The target is a bacterial NUDIX domain-containing protein.

Target sequence: MEKKLIDVYPYRINGKNVEFLILKRSSQKIYANQWRMIGGKVEEGETFWQAALRELKEEISEKPSGFWTVPSVNSFYEHKTDTIHQIPAFAAKIEWTDERIKLDDEHSGYLWVKADQINEYIHWPEQKRLIRLINDILINQQILPEWIIDLK

Starting nanobody, numbered sequentially along the chain like the target: QVQLVESGGGLVQAGGSLRLSCTASGRAASTLDVAWFRQAPGKERDRVSAISSTGRNTWYHDSVKGRFTISRDNAKNTVYLQMNSLKPEDTAVYYCAADYFILSEDSDRYRYWGQGTQVTVSS

Folding the sequences together gives this model.
Amino acid sequence: MEKKLIDVYPYRINGKNVEFLILKRSSQKIYANQWRMIGGKVEEGETFWQAALRELKEEISEKPSGFWTVPSVNSFYEHKTDTIHQIPAFAAKIEWTDERIKLDDEHSGYLWVKADQINEYIHWPEQKRLIRLINDILINQQILPEWIIDLK
Amino acid sequence: QVQLVESGGGLVQAGGSLRLSCTASGRAASTLDVAWFRQAPGKERDRVSAISSTGRNTWYHDSVKGRFTISRDNAKNTVYLQMNSLKPEDTAVYYCAADYFILSEDSDRYRYWGQGTQVTVSS
Repeated sequence: MEKKLIDVYPYRINGKNVEFLILKRSSQKIYANQWRMIGGKVEEGETFWQAALRELKEEISEKPSGFWTVPSVNSFYEHKTDTIHQIPAFAAKIEWTDERIKLDDEHSGYLWVKADQINEYIHWPEQKRLIRLINDILINQQILPEWIIDLK
Repeated sequence: QVQLVESGGGLVQAGGSLRLSCTASGRAASTLDVAWFRQAPGKERDRVSAISSTGRNTWYHDSVKGRFTISRDNAKNTVYLQMNSLKPEDTAVYYCAADYFILSEDSDRYRYWGQGTQVTVSS
């Protein structure tokens, strides 16, 4: 059975200020001390978007106030498995608040960063491209109703 | 397709109160961030108050703080603007505006608008 993956891009917005949540891996886990976006595997019986919500809750204990599909897919070839991966991306609006984010035990810290600061933390070109796309949609364009996942 | 309908405007004496309502219908109406704008004749349109889709974040223009209160009832997809201690300078057409997941001071960021409701405050 082919592994299915998702990425989640949590963000908050205040006027024209858009910030993305990045998480720091614990020093006691694989890829220690690296900064990353939320992501994971789709489990048996889940859709892609259900997996995205589960990962968000598991990693930061948050329910988004807005949830939508990014109109682009992270695609890449992995030579060791001879596999083309297609990773759907989801944007998750987190309400602007003074309360701290509660992380799982796989992460030791977090930062809210602007899109123009992302190169200092995130090394994966496709994740950087998707962050810039989301930022552009939020600042300069419109979220189309067809992208919205209603979380009632 | 989202539609917004305002109600609650009218004529009131200075010092009085009115409650405006903005009811949204359409796709994902409960996820809309909503703002009230007002425009007096010959003036530019100004943001009066705003509320996030969850109601957790609110904003008020300095000229209305302490007098106006914004709230929402997501079971009814309705946003309210309670306007107390009204002054003649509050006279304007009041518009509700909304968009998904954007709480902005800029009116051009909102794609959905009501047709407006007149509020007239006599001295």

Every structure and every effect on binding described here came from a computer's prediction of the complex, and none was measured.

## Mutant 1: Thr31→Tyr

Binder Thr31, in CDR1, had no consistent contact with the target. With tyrosine there, predicted affinity rose, and this mutant became the current lead. Tyr31 lay against target Ile148 and Asp150 and hydrogen-bonded to Asp150 and the Leu151 backbone. The longer side chain probably bridged a gap that threonine could not, outweighing contacts lost at binder Arg27, Ile102 and Leu103.

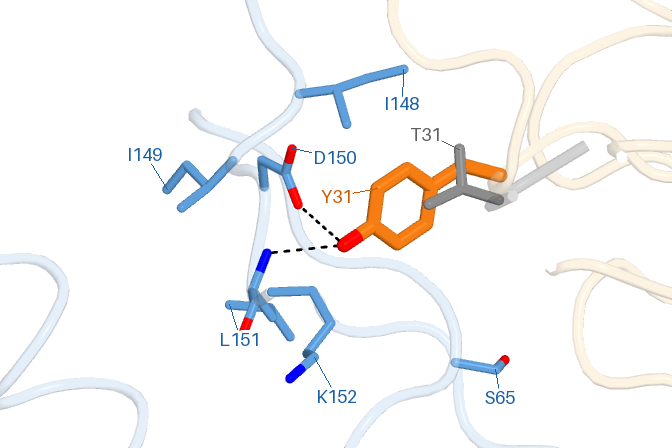
Thr31→Tyr near target Ile148, Asp150 and Leu151, with the old side chain gray, the new one orange and target residues blue. Dashes in these pictures mark polar contacts in a single prediction; the discussion ignores those that don't recur across predictions.

## Mutant 2: Tyr100→Arg

In the binder's CDR3, Tyr100 rested on target Pro145 and Ile148. Arginine made predicted binding much weaker, and the lead was unchanged. The mutant could not be placed reliably on the target, so its contacts were unknown. A flexible, charged chain was plausibly a poor substitute for a ring on this nonpolar patch.

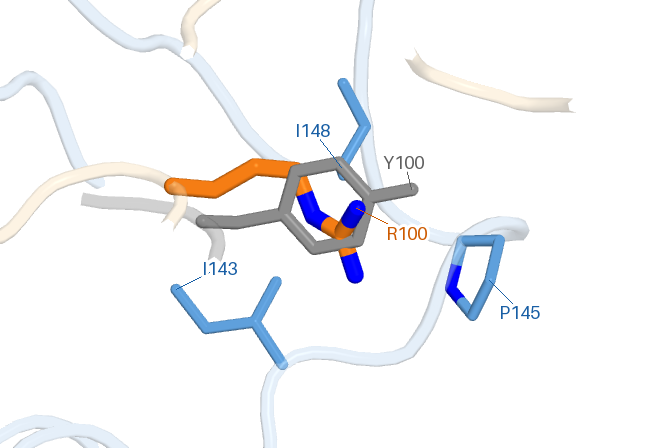
Tyr100→Arg beside target Ile143, Pro145 and Ile148.

## Mutant 3: Arg111→Lys

Binder Arg111, also in CDR3, leaned on target Gln142 and hydrogen-bonded to the Ile143 backbone. The swap was computed to be strongly unfavorable and was dropped. No dependable binding arrangement emerged. Since lysine kept the positive charge, what mattered may have been arginine's reach and its flat, hydrogen-bonding guanidinium group.

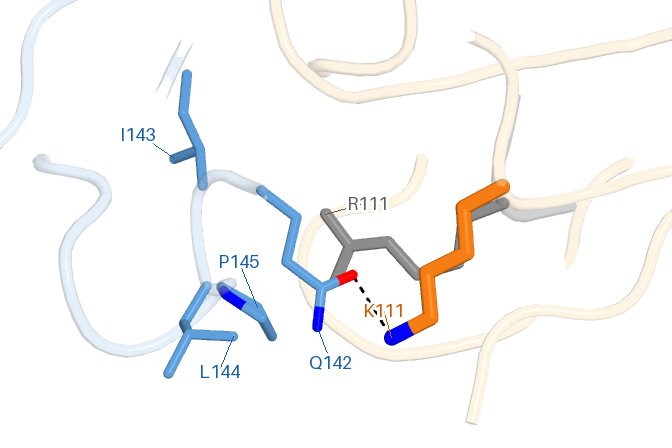
Arg111→Lys alongside target Gln142 and Ile143.

## Mutant 4: Tyr100→His

Histidine was next tried in place of the binder tyrosine that covered target Pro145 and Ile148. Predicted affinity fell, though less than with arginine, and Tyr100 stayed. His100 still touched Ile148 but no longer Pro145, suggesting that a smaller, more polar ring covered the patch only in part.

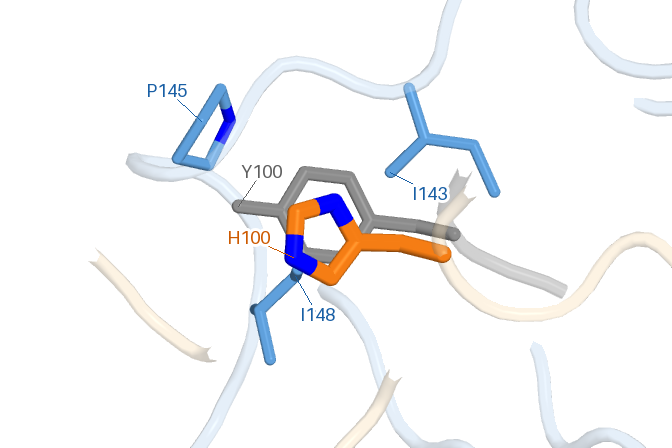
Tyr100→His with target Pro145 and Ile148.

## Mutant 5: Arg56→Leu

Binder Arg56, in CDR2, lay against target Glu95. Leucine was predicted to be harmless but no improvement, so the lead kept arginine. Leu56 touched the same glutamate, and neighboring binder Asn57 gained a hydrogen bond to it. Arg56 had formed no salt bridge, which may explain why its charge was dispensable.

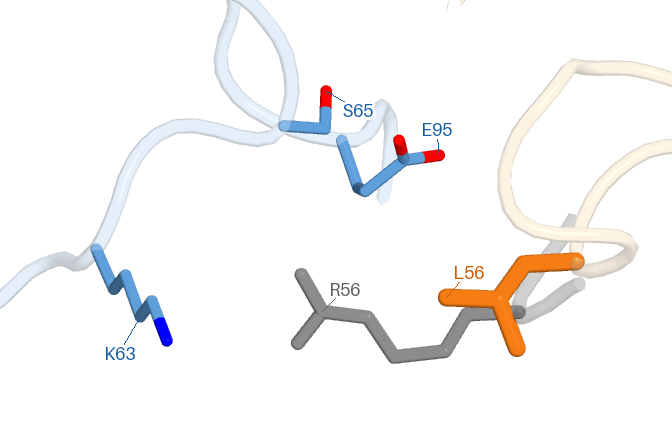
Arg56→Leu near target Lys63, Ser65 and Glu95.

## Mutant 6: Arg109→Tyr

From the binder's CDR3, Arg109 hydrogen-bonded to the backbone of target Leu138 and Ile139. Predicted binding was weaker with tyrosine, and the swap was set aside. Tyr109 bonded instead to the target's Lys16 backbone, and binder Arg111 lost its hold on Gln142. New contacts at binder positions 100 to 102 did not compensate. Arginine, which can donate to several carbonyls at once, probably suited this stretch of helix better than a single hydroxyl.

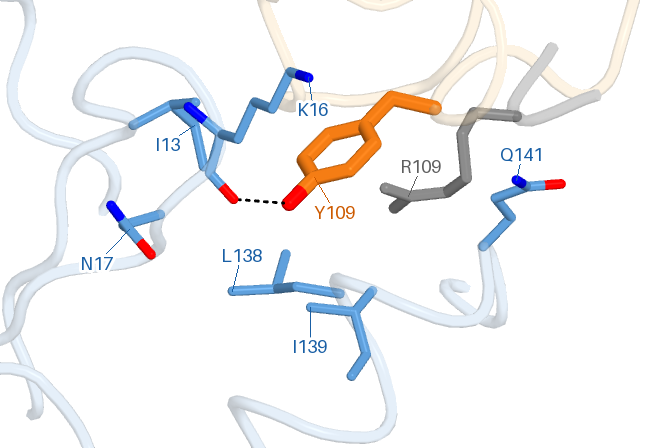
Arg109→Tyr among target Lys16, Leu138, Ile139 and Gln141.

## Mutant 7: Tyr31→Arg

The lead's Tyr31 touched target Ile148 and bonded to Asp150 and the Leu151 backbone. Arginine sent predicted affinity down sharply, so tyrosine remained. The mutant's position on the target was too uncertain to reveal contacts. Although arginine can pair with aspartate, opposite charge apparently could not replace the rigid ring and its hydroxyl.

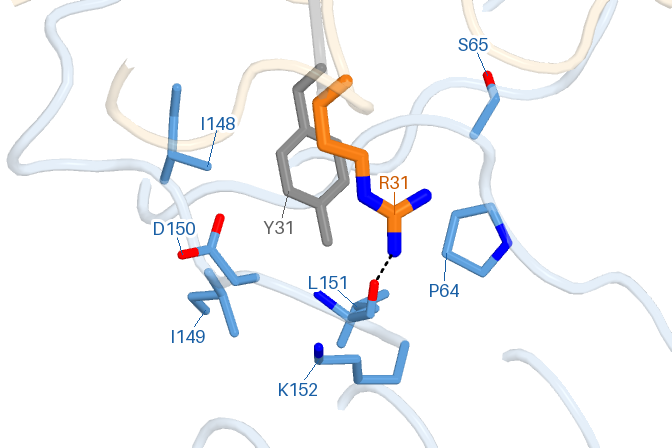
Tyr31→Arg facing target Ile148, Asp150 and Leu151.

## Mutant 8: Ala28→Leu

Binder Ala28, in CDR1, touched only target Ile148. Leucine was computed to be favorable, and this mutant took over as the current lead. Leu28 spread across target Pro145, Ile148 and Asp150, while binder Arg27 let go of Pro145 and Glu146, and Tyr31 of Ile148. The larger hydrophobic side chain seemed to cover this surface better than its neighbors had.

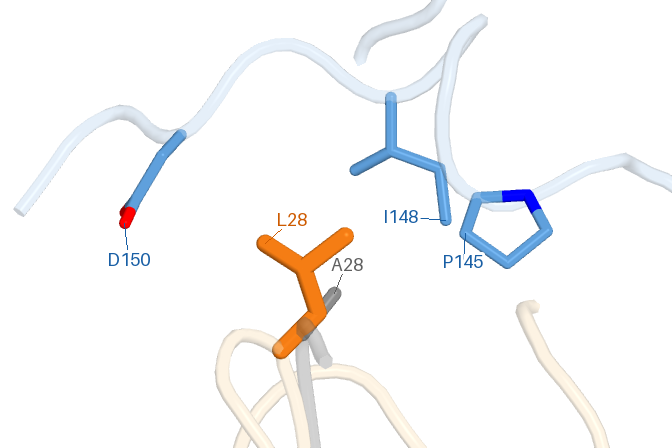
Ala28→Leu against target Pro145, Ile148 and Asp150.

## Mutant 9: Leu28→Met

Methionine replaced the binder leucine spanning target Pro145, Ile148 and Asp150. Predicted affinity held about level, and Leu28 was retained. Met28 kept Ile148 and Asp150, while binder Arg27 returned to Pro145 and formed a salt bridge with target Glu146. The site appeared to accept either sizeable hydrophobic residue, with Arg27 perhaps making up the difference.

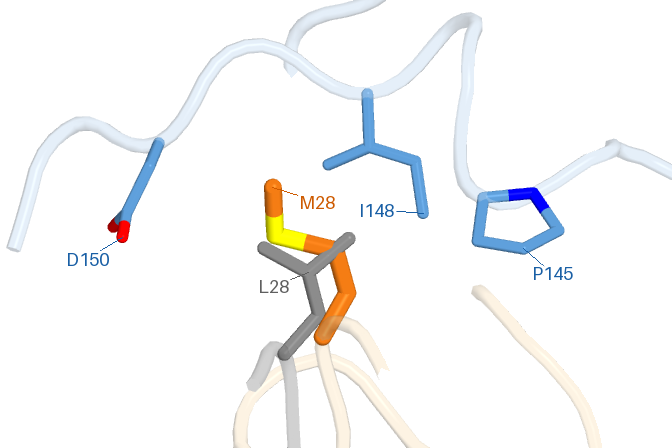
Leu28→Met next to target Pro145, Ile148 and Asp150.

## Mutant 10: Tyr31→Lys

In the current lead, Tyr31 lay against target Asp150 and Lys152 and hydrogen-bonded to Asp150 and the Leu151 backbone. Lysine was predicted to be harmful and was not kept. It made a salt bridge with Asp150 and preserved the backbone bond, but no longer touched Lys152. Binder Ser30 also lost a bond to Lys152, and Phe101 slipped off target Lys93. As with arginine, charge seemed a poor trade for the ring: an exposed salt bridge often gains little because water competes for both partners.

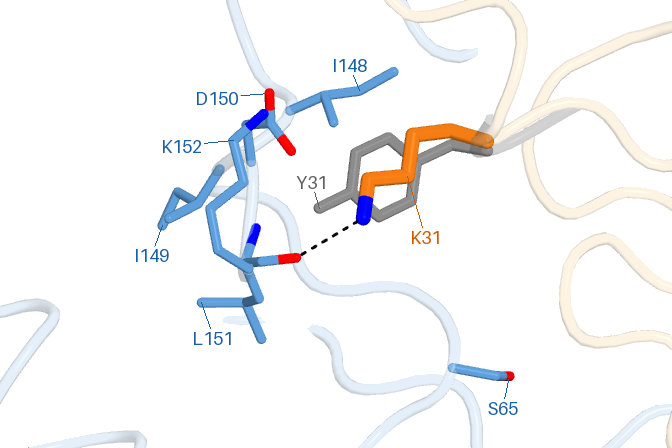
Tyr31→Lys near target Asp150, Leu151 and Lys152.

## Mutant 11: Asp33→Asn

Binder Asp33, in CDR1, formed a salt bridge with target Lys93. Asparagine weakened predicted binding, leaving the lead as it was. Asn33 found no lasting partner. Because the two residues are nearly the same shape, the loss most likely came from removing the negative charge.

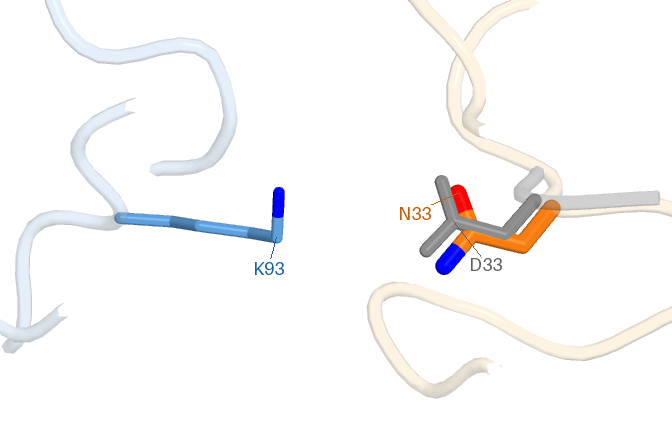
Asp33→Asn opposite target Lys93.

## Mutant 12: Leu28→Gly

This swap removed the binder side chain covering target Pro145, Ile148 and Asp150. It was computed to be unfavorable, so leucine stayed. Gly28 made no consistent contact, although binder Tyr31 returned to Ile148. Glycine presumably left the patch underfilled and may also have loosened the loop.

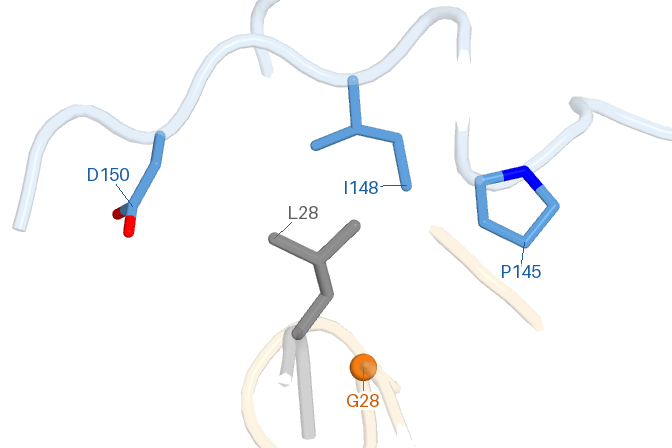
Leu28→Gly by target Pro145, Ile148 and Asp150.

## Mutant 13: Leu103→Pro

In the binder's CDR3, Leu103 only grazed target Gly15. Proline was predicted to be helpful and joined Tyr31 and Leu28 in the current lead. Pro103 settled against target Leu138. That hydrophobic contact probably contributed, and proline's restricted backbone may have steadied the loop.

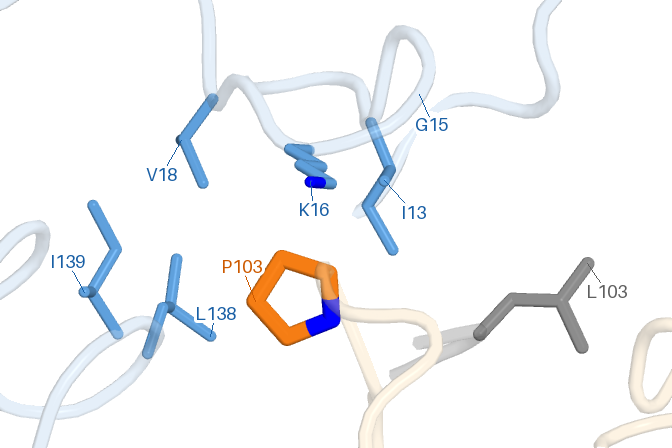
Leu103→Pro near target Gly15 and Leu138, with the old binder laid onto the new pose.

## Mutant 14: Leu28→Gly with Pro103 present

Glycine was tried again in the new lead, where Leu28 still covered target Pro145, Ile148 and Asp150. This time predicted affinity fell steeply, and leucine was kept. Gly28 again had no stable contact, and binder Tyr31 lost its hydrogen bond to Asp150. New contacts from binder Arg27 to target Pro145 and from Tyr31 to target Ser65 did not offset this. Leu28 may therefore have helped position Tyr31 in this lead, besides filling space.

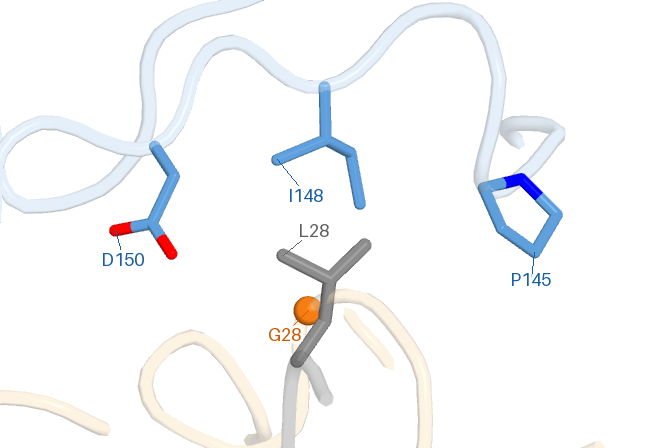
Leu28→Gly in the Pro103 binder, beside target Pro145, Ile148 and Asp150.

## Mutant 15: Asn57→Thr

Binder Asn57, in CDR2, hydrogen-bonded to the backbone of target Trp96. Predicted binding was essentially unchanged with threonine, and the lead kept asparagine. Thr57 bonded to target Glu95 instead, apparently exchanging one polar contact for another of similar worth.

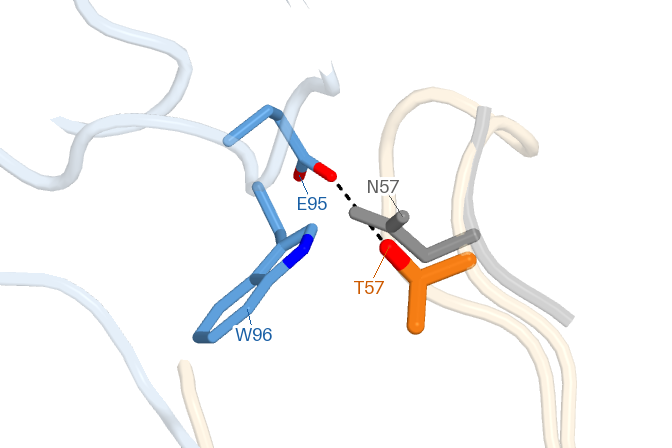
Asn57→Thr near target Glu95 and Trp96.

## What the target wanted from a binder

The best design carried Ala28→Leu, Thr31→Tyr and Leu103→Pro. Its predicted binding was much stronger than that of the starting nanobody, though its modelled interface was only moderately certain.

Final sequence: QVQLVESGGGLVQAGGSLRLSCTASGRLASYLDVAWFRQAPGKERDRVSAISSTGRNTWYHDSVKGRFTISRDNAKNTVYLQMNSLKPEDTAVYYCAADYFIPSEDSDRYRYWGQGTQVTVSS

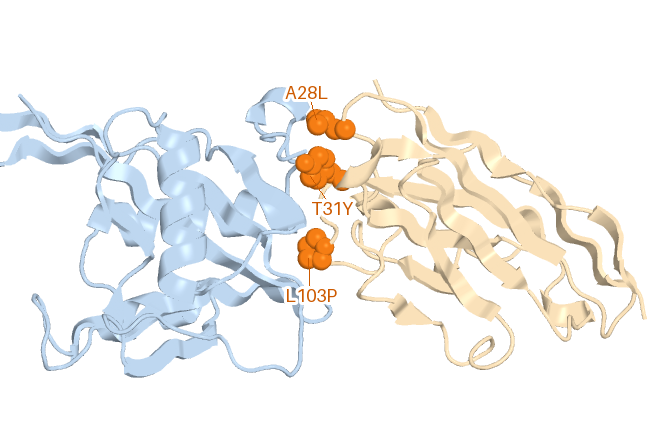
The final complex, with the target pale blue, the binder pale orange and the side chains that differ from the start as orange spheres.

The predictions favored covering the target's C-terminal loop, from Pro145 to Leu151, with large uncharged side chains: leucine or methionine at binder position 28, and tyrosine at 31 and 100. They also favored proline at 103 against target Leu138, aspartate at 33 opposite target Lys93, and arginines at 109 and 111 to bond with the target backbone between Leu138 and Ile143.

Binder Phe101 lay among target Tyr11, Ile13, Lys93, Leu138 and Ile143, and binder Ser52 and Thr54 bonded to target Glu95, but none of the three was varied. Binder positions 56 and 57 each tolerated the one swap tried.

The predictions argued against glycine at binder position 28, positive charge at 31, arginine or histidine at 100, and tyrosine at 109. Even the conservative-looking Asp33→Asn and Arg111→Lys were computed to be unfavorable, the latter strongly.